The starting design is a 94-residue helical minibinder, modelled with its first two helices against the loops and strands of its target, a DUF7710 domain-containing protein.

Target: MRDNAVVAEAARVTDDQQPPNVWIFHGDGAPFASGVFSNRQDAMAWIARHRLTGVVTEYPVGDGCYDIAVRDGHFRPSRPHHGTPHHVALFSPSNMSHCHVRDGREGHHYGDGDQPPP

Starting binder: SRDPILGFYVQDLAEQGFSLKMIDEAQDLVRRSPAYRKLRAELAAEYPELAEQDYALLTNEQVAAINARARPIQDEAAAEVDRRHPGERQPLAQ

Computed backbone of the complex, before any changes:
């Protein structure tokens, strides 16, 4: 593996390095996610092989959806219940890059990769 | 770039038990609505910050006022999605 010691020293001055993202599959109707993948291609191959129906979402490692949305300006807390444990626990990944799949086939892409409004 | 008006709406729908599929459909309905496109044009003229996507310059009161104007369009889209997916809202523990 490449030596990142020099990069680690530079990272103390705030550079572009970020934790790897993961791709998480949640089947329609399932109470929990059933697959975690280090890249999109592996997730889609697994979904195709088993002809799965559900959603695959790209999550950054190290932060939750609420905190990411606030940090990135996609959500602005402005009401008393915003940021409460209940609200944070229910905060959707709608702003994360995600793709709906049906019978193993890719559907439309949403979130960070979604098309901008006309 | 993100639509800050729709970002607030998305989490409102999540709190109502809409699935990610239902949320994405509702957003699509709102984005394609002629009323919403007209509202977006009006808002861009009233709030140059929106035209430049500089959302941090808006106050909370301005964001609330903007969202209130979008609410009827958003409610119509949510009602249509709810009709398309009867019984599919997730039950949420209180």
């Amino acid at each position: 593996m490449r030596d990142n010691a020099v990069v680690a020293e530079a990272a103390r001055v705030t550079d572009d390095q970020q934790p790897p993202n993961v791709w998480i599959f949640h089947g329609d109707g399932a109470p929990f996610a059933s697959g975690v993948f280090s890249n999109r291609q592996d997730a889609m191959a697994w979904i195709a092989r088993h002809r799965l129906t559900g959603v695959v979402t790209e999550y950054p490692v190290g932060d939750g959806c609420y905190d990411i949305a606030v940090r990135d300006g996609h959500f602005r807390p402005s009401r008393p219940h915003h940021g409460t444990p209940h609200h944070v626990a229910l905060f959707s990944p709608s702003n994360m890059s995600h793709c709906h799949v049906r019978d193993g086939r890719e559907g439309h892409h949403y979130g960070d990769g979604d098309q901008p409004p006309p | 770039s993100r639509d800050p008006i729709l970002g607030f709406y998305v989490q409102d729908l999540a709190e109502q038990g809409f699935s990610l599929k239902m949320i994405d459909e509702a957003q699509d309905l709102v984005r394609r609505s002629p009323a919403y496109r007209k509202l977006r044009a009006e808002l861009a003229a009233e709030y140059p910050e929106l035209a430049e996507q500089d959302y941090a310059l808006l106050t909370n009161e301005q964001v609330a006022a903007i969202n209130a104007r979008a609410r009827p369009i958003q409610d119509e889209a949510a009602a249509e999605v709810d009709r398309r997916h009867p019984g599919e809202r997730q039950p949420l523990a209180q």

On binder helix 1, Gln11 rests on target Phe75 and Phe91, while Glu15 reaches target His81 and His87. On helix 2, Leu20 and Asp24 meet the patch around target His98. A later loop and helix 5 hold target Arg76. All structures and binding outcomes here are computational estimates, and none has been measured. Each variant edits the parent sequence, meaning the best binder so far.

The first variant combines Glu15Asn, Asp24Ile and Arg37Tyr. Glu15 hydrogen-bonds to target His81 and His87, Asp24 to target His98 and His100, and Arg37 has no steady partner. Together, the edits seem strongly unfavorable to predicted binding. No reliable pose emerges, possibly because both acidic partners of the histidines are gone.

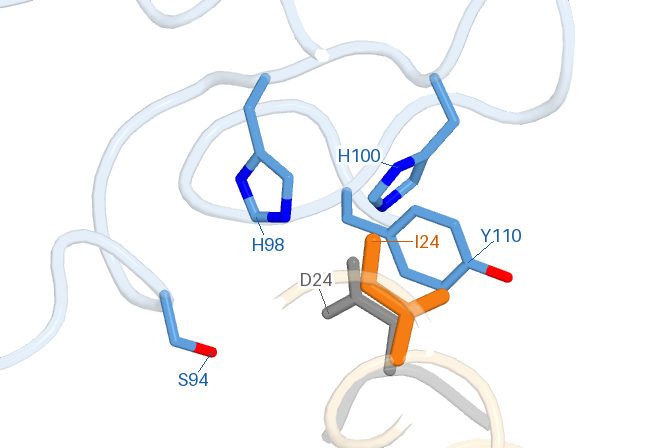
Asp24Ile overlaid on the parent pose, with the old side chain gray, the new orange, and target Ser94, His98, His100 and Tyr110 blue. These views use one predicted model apiece and draw its polar contacts as dashes; only those that persist from model to model count as bonds in the text.

Phe8Leu changes a ring touching target Phe75, Arg79 and His82, and Lys21Tyr a side chain against target His100. If both are applied, binding is predicted to go up, so they are kept. Leu8 retains Arg79, Tyr21 retains His100, and binder Asp12 gains a salt bridge to Arg79, perhaps given room by the smaller leucine.

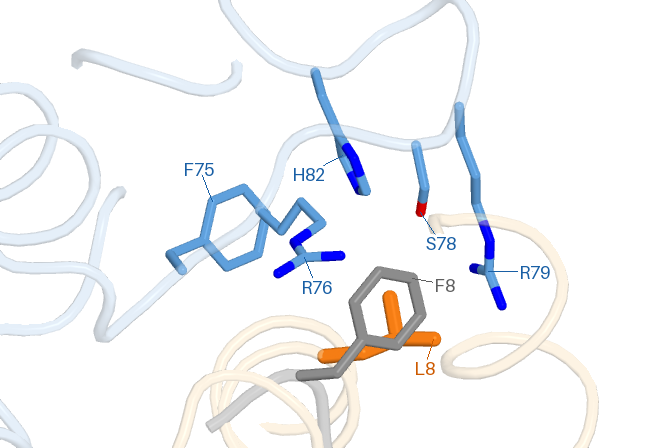
Phe8Leu beside target Phe75, Arg79 and His82.

Asp12Tyr replaces that bridging acid, while Asp28Phe replaces a hydrogen-bond partner of target Tyr110. Against the parent sequence, the pair likely loses heavily on computed binding. Tyr12 finds no partner, and Phe28 lies on target Gln115 and Pro116, apparently poor compensation for the lost charge pair.

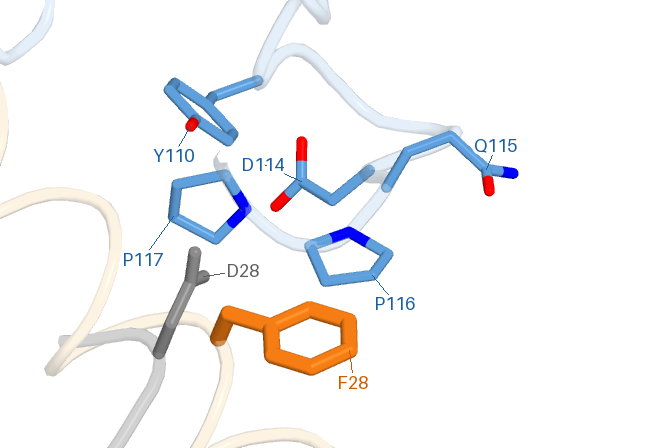
Asp28Phe with target Tyr110, Gln115 and Pro116.

Glu15Asn and Asp24Thr alter the acids bonded to target His81 and to target His98 and His100, respectively. With these installed, the binder is expected to prove far inferior. Its placement becomes uncertain, suggesting that these neutral groups cannot replace both carboxylates.

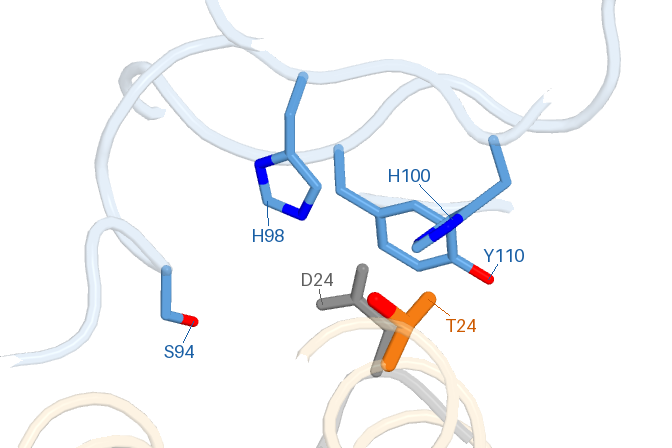
Asp24Thr overlaid on the parent pose near target His98, His100 and Tyr110.

Asp28Ser shortens the partner of target Tyr110, and Tyr55Val changes a residue whose backbone bonds to target Arg76. The edits seem inconsequential for predicted binding, and neither is kept. Ser28 loses contact, suggesting that the Tyr110 bond is dispensable. Val55 preserves the backbone bond, which needs no aromatic ring.

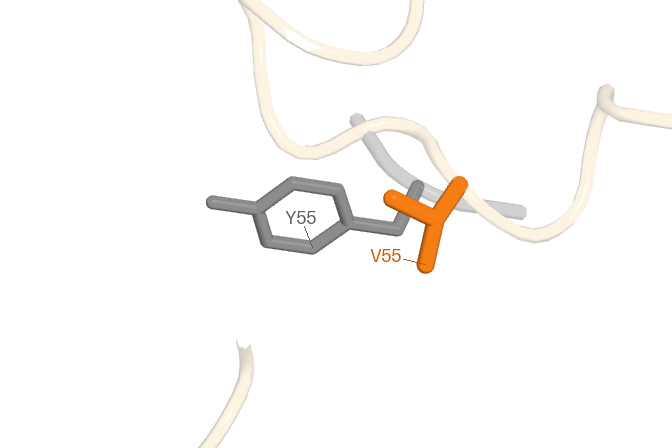
Tyr55Val, with no target residue close enough to draw.

Tyr9Phe, Gln27Asn and Gln74Phe involve little direct contact: only Gln27 grazes target Ser94. If they are applied, modelled binding goes up, and all three carry forward. Binder Gln11 gains a hydrogen bond to the target Ser92 side chain, and binder Asn60 settles against target Ser78. The edited residues' own contacts are unchanged and do not explain the gain.

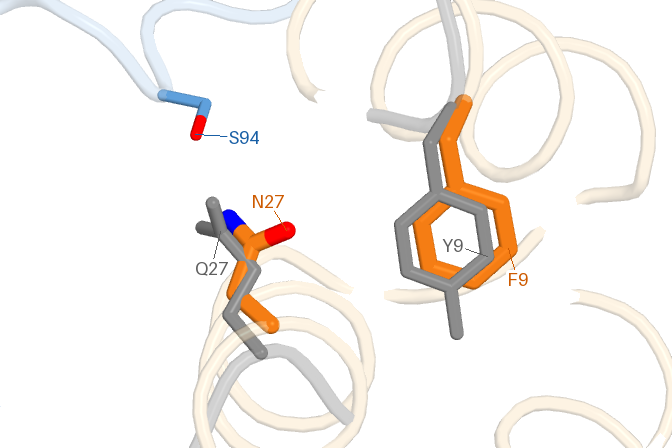
Gln27Asn and Tyr9Phe with target Ser94.

Asp28Leu replaces the partner of target Tyr110, alongside Asp54Glu and Arg71Gln at positions without steady contacts. Against the parent sequence, this variant likely wins on predicted binding and takes its place. Leu28 merely brushes target Pro116, and the others remain free. Shedding a partly buried charge might help, but the contacts offer no clear reason.

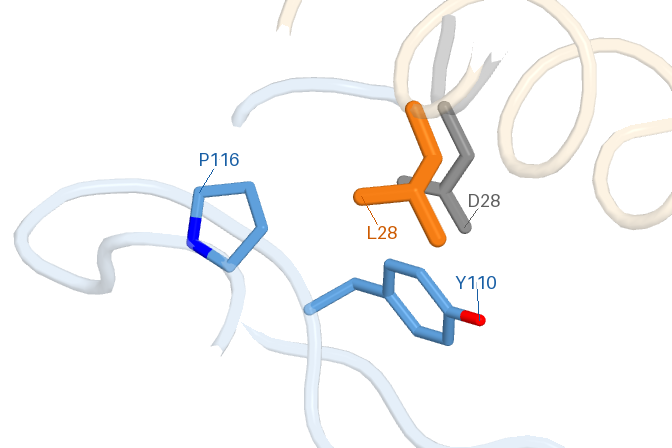
Asp28Leu near target Tyr110 and Pro116.

Asp24Gly removes the side chain bridging target His98 and His100, Asn60Pro replaces one bonded to target Arg76 and Ser78, and Phe74Leu lies off the interface. With these installed, the binder is predicted to be far inferior. Gly24 and Pro60 make only glancing contact and the pose shifts, plausibly because two polar anchors vanish together.

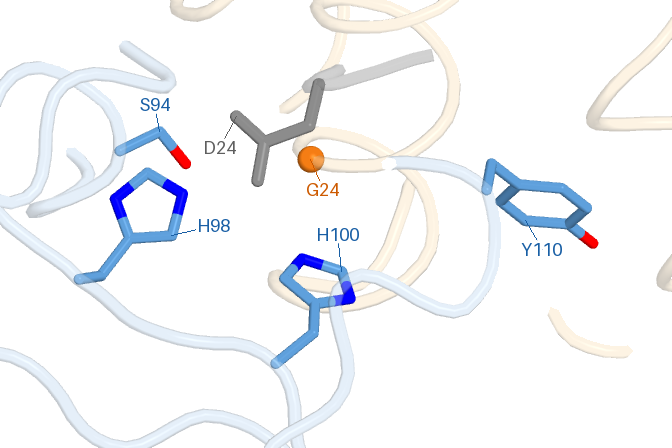
Asp24Gly facing target His98, His100 and Tyr110.

Asp3Glu and Ala56Leu change residues skimming target His74 and Arg76, while Asp12Leu replaces the acid paired with target Arg79. The set appears strongly unfavorable to computed binding. Leu56 now leans on Arg76, but Leu12 cannot form a salt bridge, again suggesting that this charge pair matters.

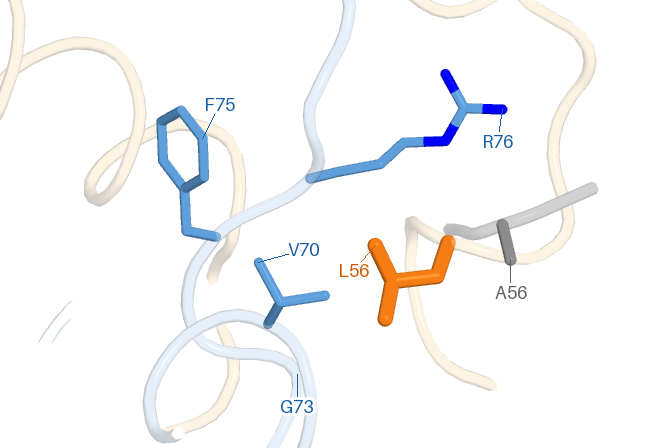
Ala56Leu with target Phe75 and Arg76.

Asp24Asn neutralizes the partner of target His98 and His100; Leu28Phe and Arg31Pro change residues grazing target Pro116 and Gln115. If these are applied, predicted binding drops sharply. Asn24 keeps both hydrogen bonds, Phe28 reaches target Pro117 and Pro118, and Pro31 loses contact. The missing charge, the bulky ring or proline straining helix 2 could each be responsible.

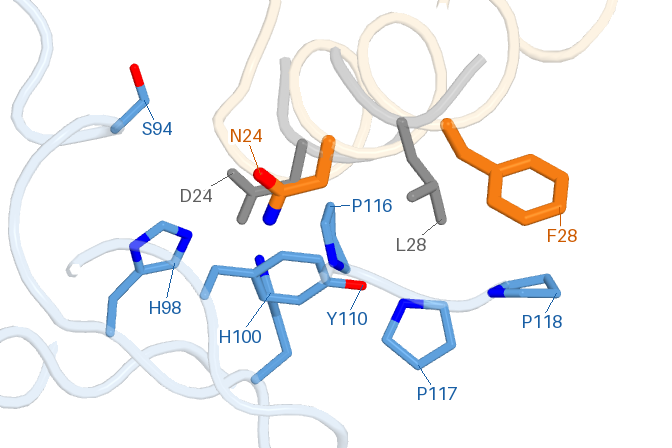
Asp24Asn and Leu28Phe with target His98, His100, Pro117 and Pro118.

Gln11Ile replaces the amide bonded to target Ser92, Asp24Asn again changes the histidine bridge, and Arg32Leu alters a contact with target Pro118. Against the parent sequence, they likely lose badly on modelled binding. No dependable pose remains, perhaps because both helices give up polar interactions.

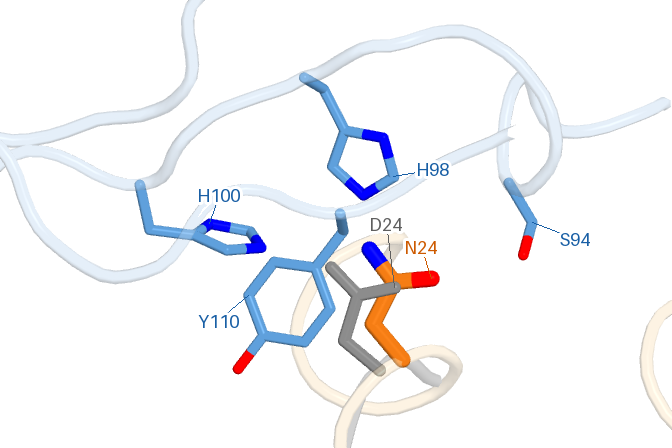
Asp24Asn overlaid on the parent pose beside target His98 and His100.

Leu8Glu changes a contact with target Arg79, Leu20Arg one with target Pro93, Ser94, His98 and His100, and Asn60Pro the link to target Arg76 and Ser78. With these installed, the binder is expected to prove inferior. Glu8 forms a salt bridge with Arg79, and Arg20 bonds to target Thr57 and Ser94, but Pro60 loses its hydrogen bonds. The new pairings may not repay that loss and the cost of burying charges.

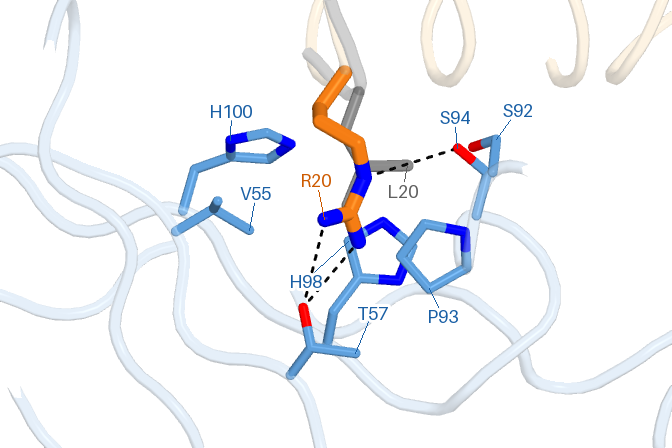
Leu20Arg among target Thr57, Pro93, Ser94 and His98.

Asp24Gln lengthens and neutralizes the partner of target His98 and His100, while Asn67Arg changes a residue brushing target Arg79. They seem strongly unfavorable to predicted binding. The pose is unreliable, so a poor histidine fit or repulsion between arginines remains conjecture.

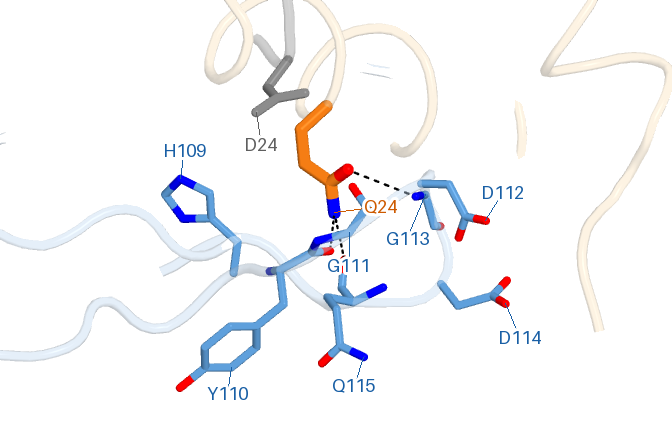
Asp24Gln with target residues His109 through Gln115.

Leu28Pro and Asn67His alter faint contacts with target Pro116 and Arg79, and Tyr55Pro replaces a residue holding target Arg76. If they are applied, computed binding goes down. Pro55 loses the backbone bond, and His67 lies against Arg79 while binder Asp12 loses its salt bridge. The prolines may also distort the backbone.

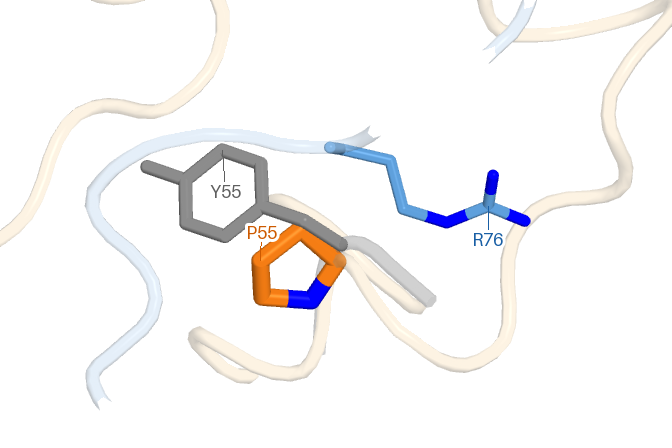
Tyr55Pro beside target Arg76.

Pro4Thr and Leu8Thr change residues resting on target Phe75 and Arg79; Asn60Val replaces the amide bonded to target Arg76 and Ser78. Against the parent sequence, this variant likely loses on predicted binding. Thr4 bonds to the target Gly73 backbone, which may not offset looser packing at Thr8 and the hydrogen bonds Val60 cannot make.

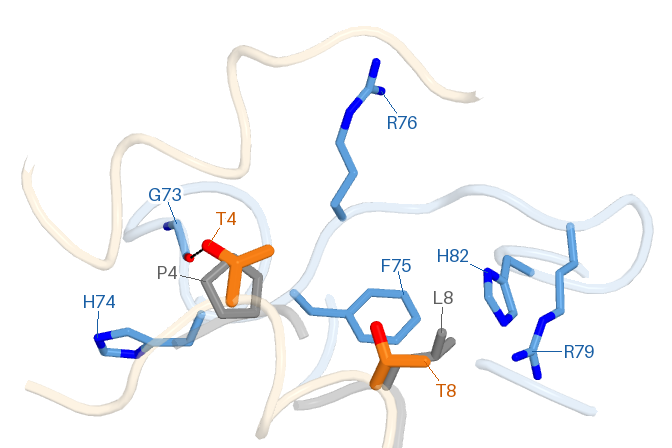
Pro4Thr and Leu8Thr with target Gly73, Phe75, Arg76 and Arg79.

Arg31Trp enlarges a residue grazing target Gln115, while Leu58Gln and Asn60Trp change two partners of target Arg76. With these installed, the binder is predicted to be far inferior. Trp31 covers target Gln115 and Pro116, and Gln58 keeps its backbone bond. Trp60 loses steady contact, the likeliest cost.

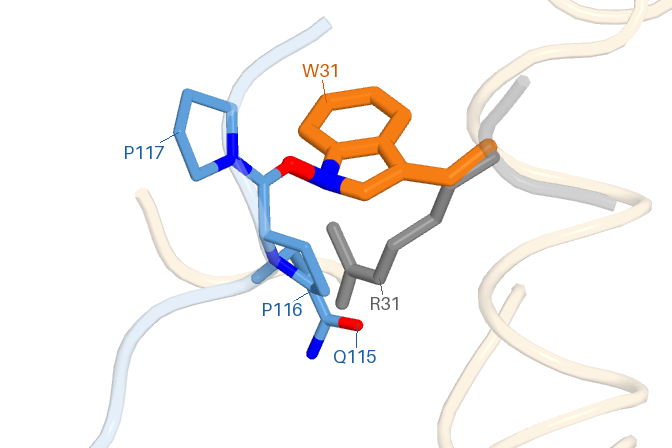
Arg31Trp near target Gln115, Pro116 and Pro117.

Leu20Ile and Asp24Ala change residues on target His98 and His100, and Asn27Ile one skimming target Ser94. The combination appears strongly unfavorable to modelled binding. Ile20 still meets both histidines and Ile27 loses contact, but the missing hydrogen bonds at Ala24 probably matter most.

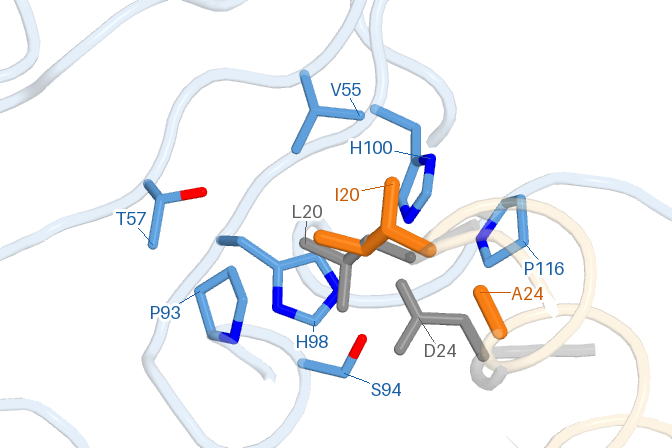
Leu20Ile and Asp24Ala with target Val55, Ser94, His98 and His100.

Gln11Val, Glu15Thr and Asn60Leu replace hydrogen-bond partners of target Ser92, His81 and Arg76, respectively. If they are applied, predicted binding falls steeply. Val11 still rests on target Phe75 and Phe91, but all three positions lose their hydrogen bonds, suggesting that packing alone is insufficient.

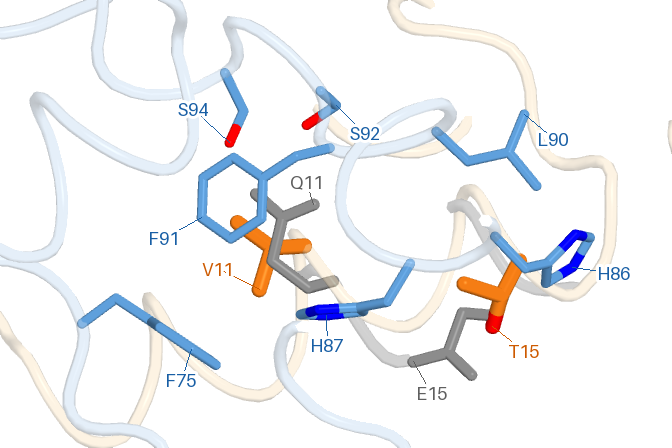
Gln11Val and Glu15Thr with target Phe75, His87, Phe91 and Ser92.

Leu8Asn, Leu28Asp and Tyr55Arg change residues lying on target Arg79, brushing target Pro116 and holding target Arg76, respectively. Against the parent sequence, they likely lose on computed binding. Asn8 bonds to the Arg76 backbone, Asp28 regains target Tyr110, and Arg55 keeps its backbone bond. These contacts do not explain the decline, though stripping water from polar groups might.

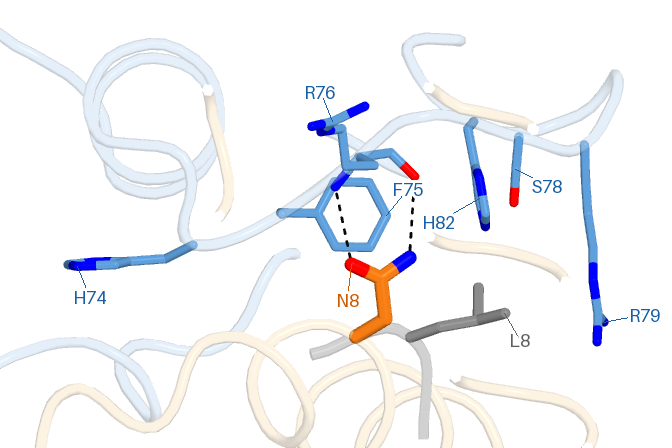
Leu8Asn beside target Phe75, Arg76 and Arg79.

The best design overall carries Phe8Leu, Tyr9Phe, Lys21Tyr, Gln27Asn, Asp28Leu, Asp54Glu, Arg71Gln and Gln74Phe. Its interface is modelled confidently, and it is predicted to bind far better than the start.

Final binder: SRDPILGLFVQDLAEQGFSLYMIDEANLLVRRSPAYRKLRAELAAEYPELAEQEYALLTNEQVAAINARAQPIFDEAAAEVDRRHPGERQPLAQ

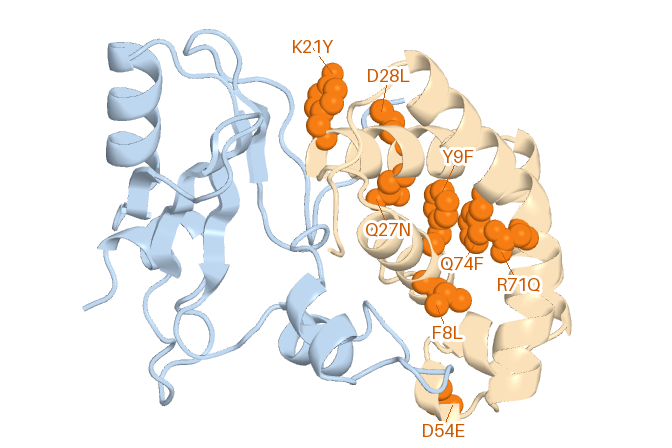
The final complex, with the target pale blue, the binder pale orange and the changed side chains as orange spheres.

The predictions favor a binder that meets this target's histidines and arginines with well-placed polar groups. Aspartate at binder position 24, bridging target His98 and His100, has the most support: every variant replacing it fares far worse, even with asparagine, although each carries other edits too. The predictions also favor Asp12 opposite target Arg79, Glu15 at target His81, Gln11 between target Phe75, Phe91 and Ser92, and Asn60 at target Arg76 and Ser78.

Around these anchors, they favor leucine at binder positions 8, 20 and 28, tyrosine at 21, and a loop whose backbone at 55 and 58 can reach target Arg76. They argue against trading the polar anchors for hydrophobic groups, putting proline into helix 2 or at 55 or 60, and adding bulky rings toward the target's proline-rich tail at an anchor's expense.